Interviewer: The target is the bacterial regulatory protein TetR: MGRRRQFDVDEALDAALRTFWEHGFEASSMHTLCEAMQLQPGSVYAAFGPKRDLFTAALRRYTETVSADAVRRITAPASGVQGLRDYFDHLIDAMVDGDRRWGCLITNSLVEFAARDPELSGMVGLHLANLRAAFEAALTRAAAAGELRPGAGAASADLLVAVVQGMNVLAKSRPGRERLRAVADSALAGLVAEPATASSAT

The starting minibinder is: GLTESEREDLLLYELFRAAGRRAGMTDSEIDRHFDRILDRFRRRHPEHGGFLDRDEDDYRRFRRDFFRELREDPLLREELRRR

Backbone model:
């Protein structure tokens, strides 16, 4: 019974995602969304449902793509410190030259909706928990490898999550690469151990 | 390009938005009003099922039936009478 779709669902959803990311839920009219998606209103409602359901689908798409990529970058290197550096390098590039200039869609949605919507609150909570877990894993590997300062460890994941949220807010003001780099470098300098120069002599 | 039915649906959608603006509604209020109609339609027509993964025949039938329902909205009916 199935036939080819007239449009690519993922491509259309990505267009809606970018519109919501830039403008927010309330300011993104369905007229604007349909134009960005290059679809007739009937097509959008048939495929995605009401505007609220389209927004939820966009948040899920963001989690499956942008957020999942962040987790991969943090966890892929064998060195925990390198995972942290790779993540922040990518984040800064995206904030300066890419879509992260609009911050984080999940965090923006929390701010716009506060705690009024339990499903959205749950999605935000899960996103933050996944990011925290990725940082925790990288910090655990770094501690085991002797790469962290005394007092730094898996619990420092909460600090890094908070730093990322601050950077998401700063990115919206277009602060430039140097300022974003300075924030990330400062956070990591507080956690990463100095190379031991005297210990290699023994 | 748009088919004839797609052009008709687009026109009806634009008239729906125009009717909302004439009634003093913001874009957000118009969107919420449209969503209420869609939710009511979904309750009345469970045979259309879910939204994603719909094949083209189901999609065309959904669009046809939904825009038929949209014509019954009092604001849109008033706007159609003006034209």
């Amino acid at each position: 019974m199935g036939r080819r779709r007239q449009f690519d669902v993922d491509e259309a959803l990505d267009a809606a995602l970018r519109t919501f990311w830039e403008h927010g839920f309330e300011a993104s009219s369905m007229h604007t969304l349909c134009e960005a998606m290059q679809l007739q209103p009937g097509s959008v409602y048939a495929a995605f449902g009401p505007k609220r359901d389209l927004f939820t689908a966009a948040l899920r798409r963001y989690t499956e793509t942008v957020s999942a990529d962040a987790v991969r970058r943090i966890t892929a290197p064998a060195s925990g410190v390198q995972g942290l550096r790779d993540y922040f390098d990518h984040l800064i590039d995206a904030m300066v030259d890419g879509d992260r200039r609009w911050g984080c869609l999940i965090t923006n949605s929390l701010v716009e909706f506060a705690a009024r919507d339990p499903e959205l609150s749950g999605m935000v909570g899960l996103h933050l928990a996944n990011l925290r877990a990725a940082f925790e894993a990288a910090l655990t590997r770094a501690a085991a490898a002797g790469e962290l300062r005394p007092g730094a460890g898996a619990a420092s994941a909460d600090l890094l999550v908070a730093v990322v949220q601050g950077m998401n807010v700063l990115a919206k003001s277009r602060p430039g690469r140097e300022r974003l780099r300075a924030v990330a470098d400062s956070a990591l300098a507080g956690l990463v151990a100095e190379p031991a120069t005297a210990s290699s002599a023994t | 390009g748009l088919t004839e039915s797609e052009r008709e649906d687009l026109l009806l959608y634009e008239l729906f938005r125009a009717a909302g603006r004439r009634a003093g509604m913001t874009d957000s209020e118009i969107d919420r009003h449209f969503d209420r109609i869609l939710d009511r339609f979904r309750r009345r027509h469970p045979e259309h099922g879910g939204f994603l993964d719909r094949d083209e025949d189901d999609y065309r039938r959904f669009r046809r039936d939904f825009f038929r329902e949209l014509r019954e909205d009092p604001l849109l009916r008033e706007e159609l009478r003006r034209r």

Every structure and binding outcome here is computed rather than measured.

The first trial changes binder Arg63 to Thr in helix 3, where the arginine rests against target Gly42. Is that neutral for binding?

Designer: Yes, it is predicted to be neutral, so Arg63 stays. Threonine only grazes Gly42, and binder Phe67 loses its contact with that glycine, suggesting that neither contact is decisive.

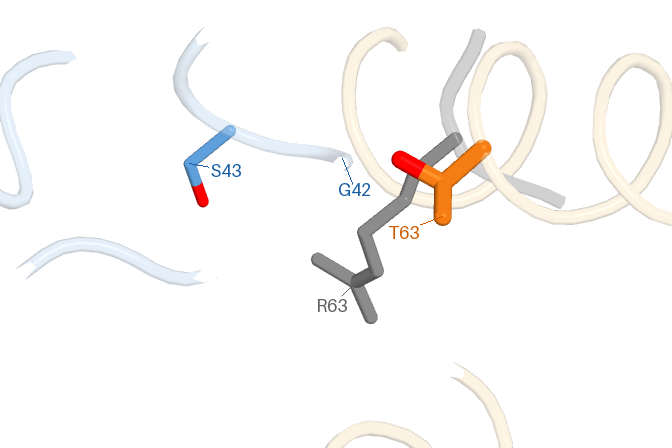
Binder Arg63 to Thr, with the old side chain in gray, the new one in orange, and target Gly42 and Ser43 in blue. Here and below, any dashes link polar atoms that lie close in one sampled model; the text counts only contacts that most of the models share.

Interviewer: Binder Asp55, in a loop, touches target Gly2. Does Asp55 to Glu make a stronger or a weaker binder?

Designer: Neither; predicted binding is equivalent, and Asp55 stays. The longer side chain also reaches target Arg3, and binder Tyr59 picks up target Ala47, apparently to little effect.

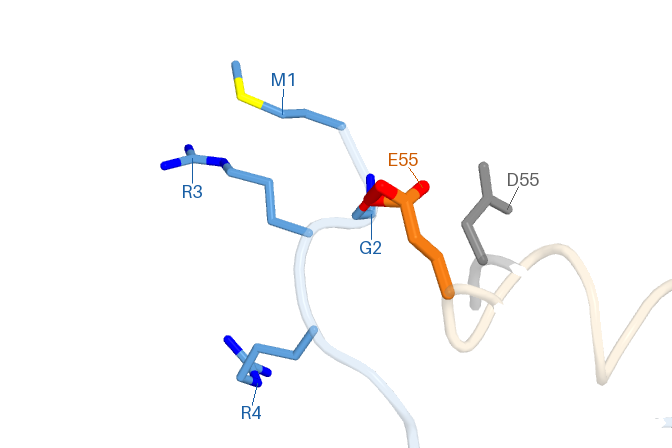
Binder Asp55 to Glu, beside target Gly2, Arg3 and Arg4.

Interviewer: In helix 2, binder Ser28 hydrogen-bonds to target Glu26. Does Ser28 to Asp strengthen, weaken or preserve binding?

Designer: It preserves it, by this estimate, and is not adopted. Aspartate puts a negative charge against Glu26 but forms a salt bridge with target Lys51, so repulsion and attraction may cancel.

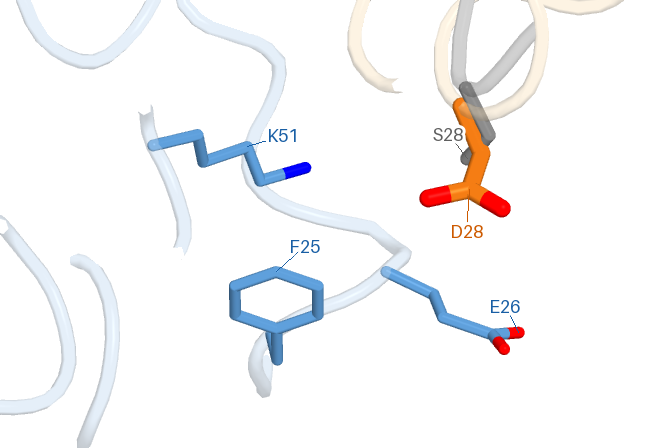
Binder Ser28 to Asp, with target Phe25, Glu26 and Lys51.

Interviewer: Binder Phe62, in helix 3, lies against target Tyr45 and Ala46. Is the Phe62 to Val variant tighter or looser than the best design so far?

Designer: Looser, as modelled, so Phe62 stays. The variant has no reliable placement on the target, leaving its contacts unknown. Valine is probably too short to cover the surface the ring covers.

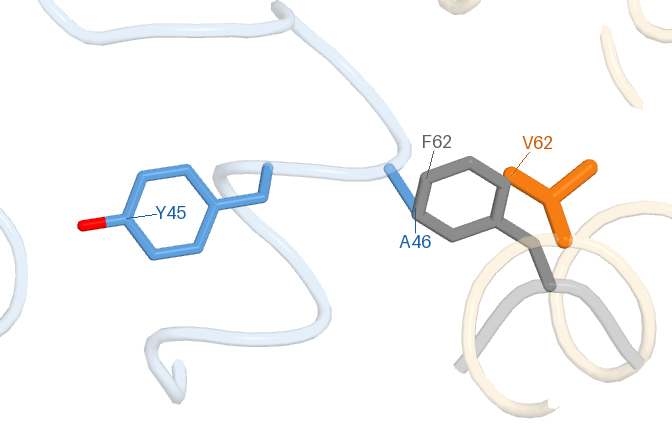
Binder Phe62 to Val, with target Tyr45 and Ala46.

Interviewer: Back to binder Ser28 and its hydrogen bond with target Glu26. Is Ser28 to His predicted to be an improvement?

Designer: No, it is a predicted step backward, and how the variant would sit is uncertain. Since aspartate is tolerated here, histidine's bulk is a likelier cause than the loss of serine's hydrogen bond. Serine remains.

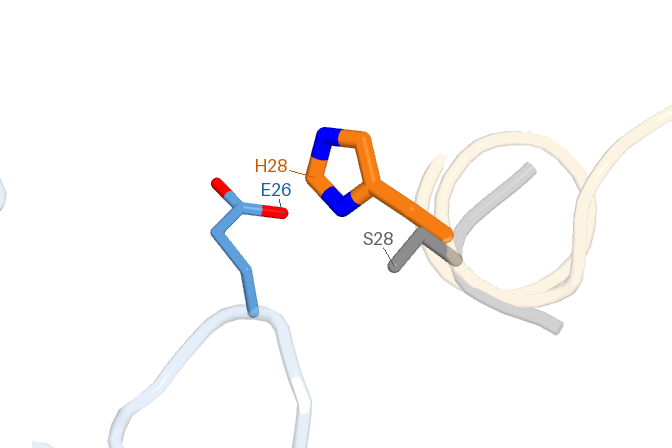
Binder Ser28 to His, beside target Glu26.

Interviewer: Binder Tyr13, in helix 1, presses against target Pro41 and Tyr45. Is Tyr13 to Val a neutral replacement?

Designer: No, it is predicted to be highly detrimental and is dropped. No dependable bound arrangement emerges. Aromatic rings fit well against proline and other rings, and a small branched side chain probably cannot span that patch.

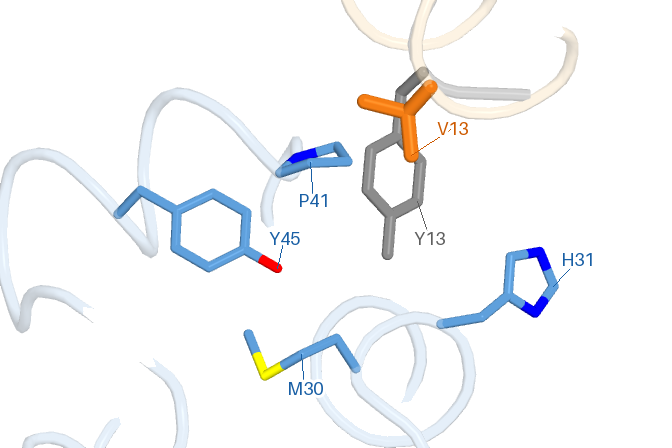
Binder Tyr13 to Val, overlaid on the earlier design's pose, with target Met30, His31, Pro41 and Tyr45.

Interviewer: The binder's loop residue Leu52 contacts target Ala47 and Phe48, and its backbone hydrogen-bonds to that of Ala47. Does Leu52 to Asp give a stronger or a weaker binder?

Designer: A weaker one in the prediction, so leucine is retained. The modelled complex is too uncertain to read, but a charged group would plausibly be costly to bury against those nonpolar residues.

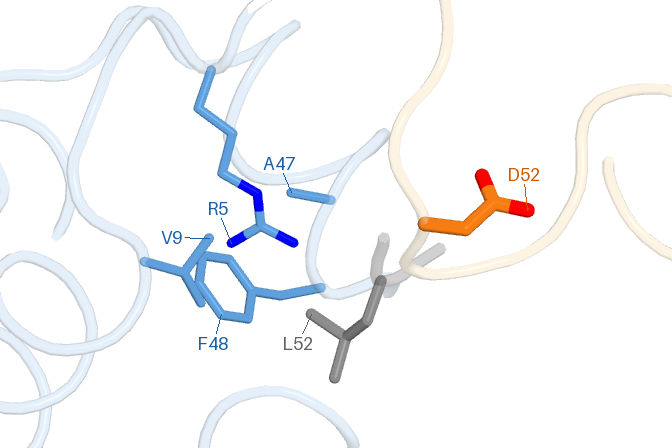
Binder Leu52 to Asp, with target Arg5, Val9, Ala47 and Phe48.

Interviewer: Binder Asp31, in helix 2, touches target Ser29, Met30 and Lys51, with a hydrogen bond to the Met30 backbone and a salt bridge to Lys51. What is your estimate for Asp31 to Met?

Designer: It greatly weakens predicted binding, leaving no trustworthy placement, so Asp31 stays. Methionine can reproduce neither the charge nor the hydrogen bonding of a carboxylate, which likely explains the loss.

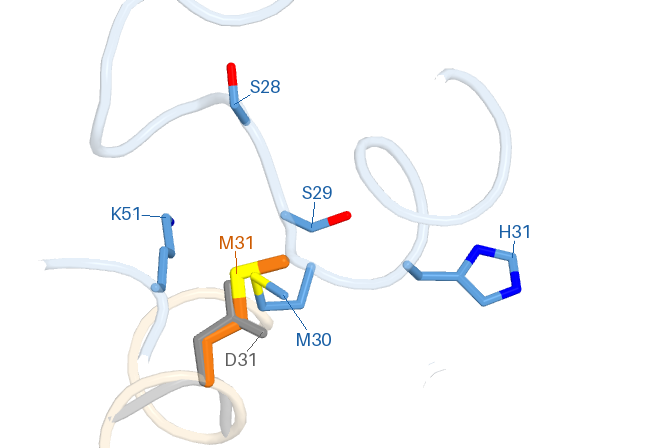
Binder Asp31 to Met, overlaid on the earlier design's pose, with target Ser29, Met30 and Lys51.

Interviewer: One helical turn along, binder Asp35 meets target Pro50 and Lys51 and hydrogen-bonds to the Lys51 backbone. Is Asp35 to Glu tighter or looser?

Designer: Looser, by computation, and it is discarded. Its contacts cannot be assigned with confidence. The charge is unchanged, so the extra length may spoil the geometry of that hydrogen bond.

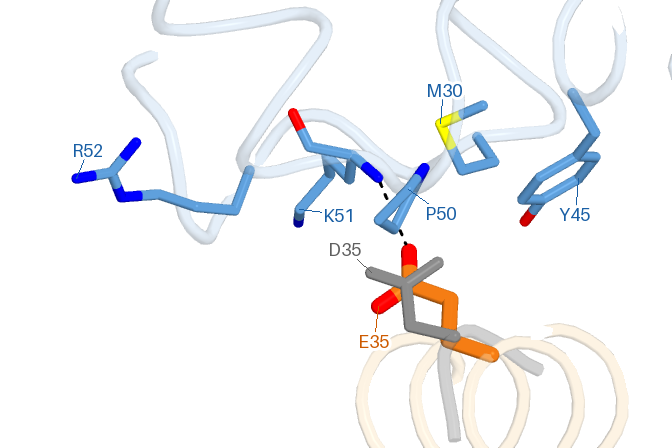
Binder Asp35 to Glu, with target Tyr45, Pro50 and Lys51.

Interviewer: Binder Leu38, also in helix 2, sits against target Tyr45, Gly49 and Pro50. Is Leu38 to Tyr predicted to improve on the best design so far?

Designer: Yes, the predicted improvement is large, and this becomes the best design so far. Tyrosine touches the same residues, but its flat ring may cover them more fully. Elsewhere, binder Tyr13 gains a hydrogen bond to the backbone of target His31, binder Asp35 gains one to target Tyr45, and binder Phe66 settles against Tyr45. The salt bridge from binder Arg42 to target Asp53 disappears. Part of the benefit may come from this wider adjustment.

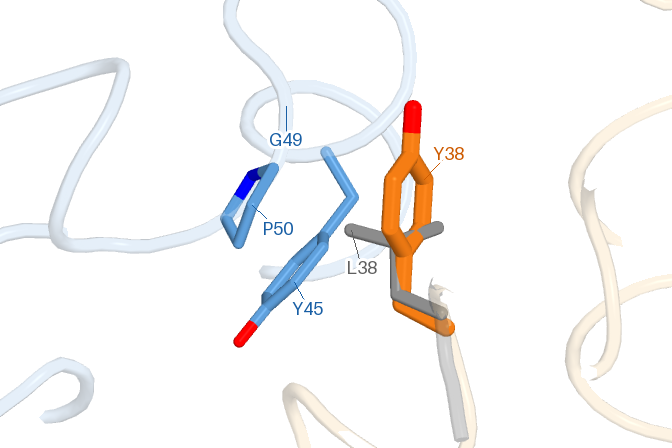
Binder Leu38 to Tyr, with target Tyr45, Gly49 and Pro50.

Interviewer: With Tyr38 carried forward, binder Asp9 in helix 1 has no consistent target contact. Is Asp9 to Val neutral?

Designer: No, predicted binding is far worse, so Asp9 stays. Valine just brushes target Gly42, while binder Asp31 loses its packing against target Lys51 and binder Phe67 leaves Gly42. These small shifts don't explain so large a drop.

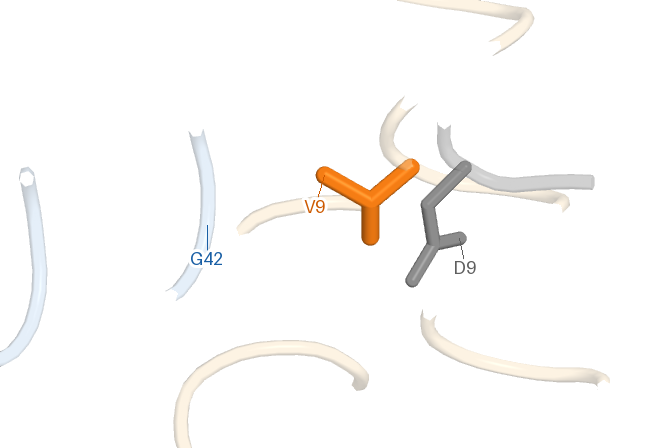
Binder Asp9 to Val, near target Gly42.

Interviewer: Binder Arg17, in helix 1, leans on target His31. Does Arg17 to Leu make the binder stronger or weaker?

Designer: Neither; it is expected to bind about equally, and arginine remains. Leucine still touches His31, so the charge seems dispensable. Binder Glu14 loses its hydrogen bond to His31, perhaps offset by a salt bridge from binder Asp53 to target Arg5 and a backbone hydrogen bond between binder Glu56 and target Arg4.

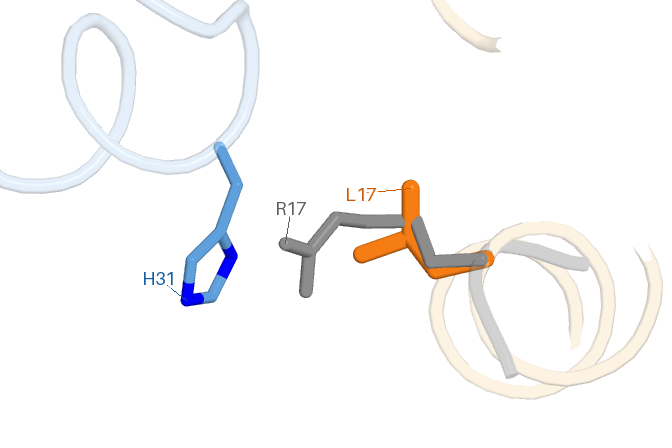
Binder Arg17 to Leu, beside target His31.

Interviewer: Binder Phe34, in helix 2, contacts target Tyr45. Does Phe34 to Leu strengthen, weaken or preserve binding?

Designer: It strengthens predicted binding, so Leu34 joins Tyr38 in the best design so far. Leucine hardly reaches Tyr45, and binder Asp35 loses its hydrogen bond to that residue. However, binder Leu10 gains contact with target Pro41, and binder Glu56 meets target Arg3, their backbones hydrogen-bonding. A smaller side chain may let other parts of the binder settle closer.

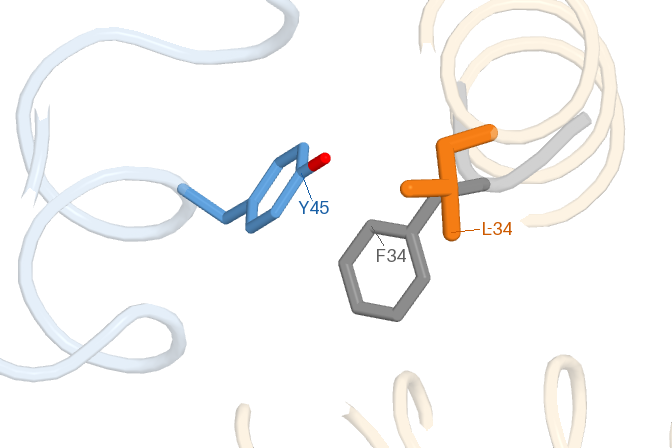
Binder Phe34 to Leu, beside target Tyr45.

Interviewer: In this design, the binder's loop residue Phe51 only skims target Ala46. Is Phe51 to Gly tighter or looser?

Designer: Neither; computed affinity is about the same, and Phe51 stays. Glycine lightly touches target Ala46 and Ala47. Hydrogen bonds form from binder Arg17 to target His31 and from binder Asp35 to target Tyr45, while the one between binder Glu56 and target Arg3 goes. The ring apparently contributes little here.

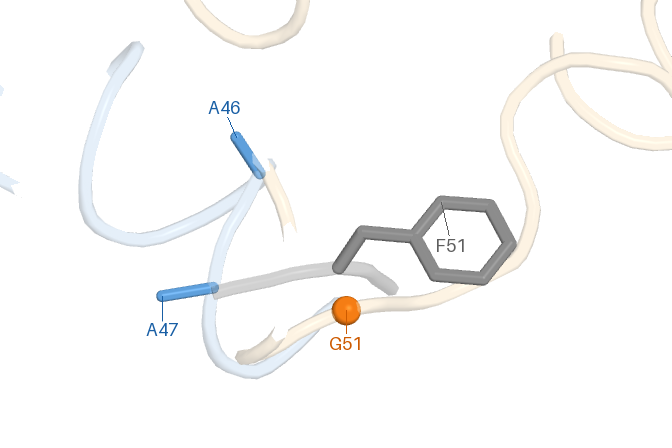
Binder Phe51 to Gly, with target Ala46 and Ala47.

Interviewer: Binder Glu72, in helix 3, makes no lasting contact with the target. Is Glu72 to Arg predicted to be an improvement?

Designer: No, the prediction is roughly equal, so it is not kept. Arginine also fails to engage the target, probably why reversing the charge matters little. Binder Glu56 loses its contacts with target Arg3 at no evident cost.

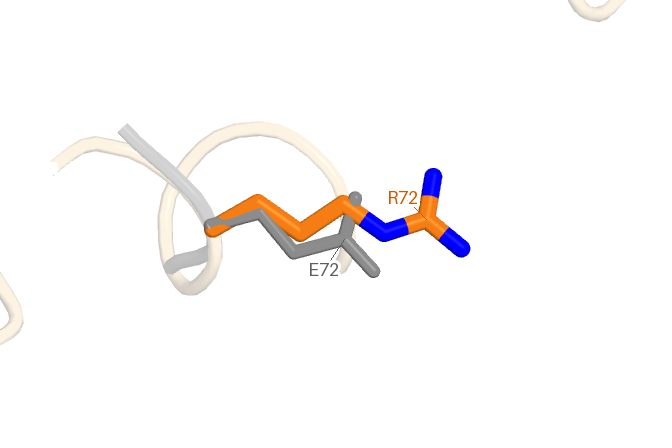
Binder Glu72 to Arg, with no target residue near enough to draw.

Interviewer: Which design is best overall?

Designer: The one carrying Leu38 to Tyr and Phe34 to Leu. It is predicted to bind far better than the start, with a confidently modelled interface. Its sequence is: GLTESEREDLLLYELFRAAGRRAGMTDSEIDRHLDRIYDRFRRRHPEHGGFLDRDEDDYRRFRRDFFRELREDPLLREELRRR

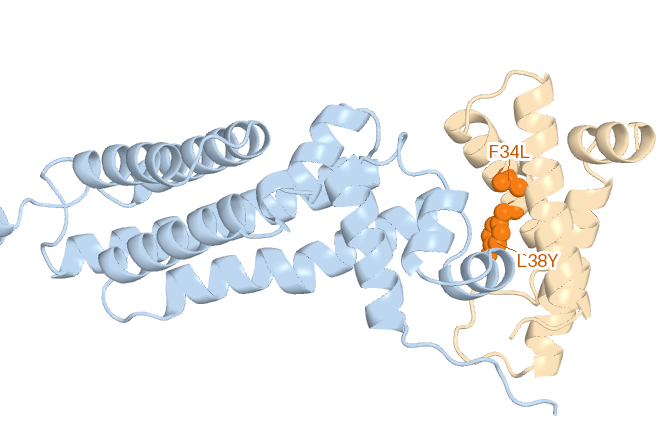
The final complex, with the target in pale blue, the binder in pale orange, and binder Leu34 and Tyr38 as orange spheres.

Interviewer: What does this target want from a binder?

Designer: The predictions favor aromatic cover for the target surface from Pro41 to Pro50. In the final design, binder Tyr13 meets target Pro41, binder Phe62 meets target Tyr45 and Ala46, and binder Tyr38 spans target Tyr45, Gly49 and Pro50. Bigger is not always better, since leucine is preferred to phenylalanine at binder position 34, at least alongside Tyr38.

They also favor short polar side chains along helix 2: binder Asp31 for target Lys51 and the Met30 backbone, binder Asp35 for the Lys51 backbone, and a small residue at binder position 28 beside target Glu26.

On the binder, they argue against shrinking Tyr13 or Phe62 to valine, putting an acid in place of Leu52, removing the Asp31 carboxylate, lengthening Asp35 or placing histidine at position 28. Asp9 is also worth keeping, despite its lack of regular contact. Binder positions 17, 51, 55, 63 and 72 each tolerate the replacement tried, without a predicted gain.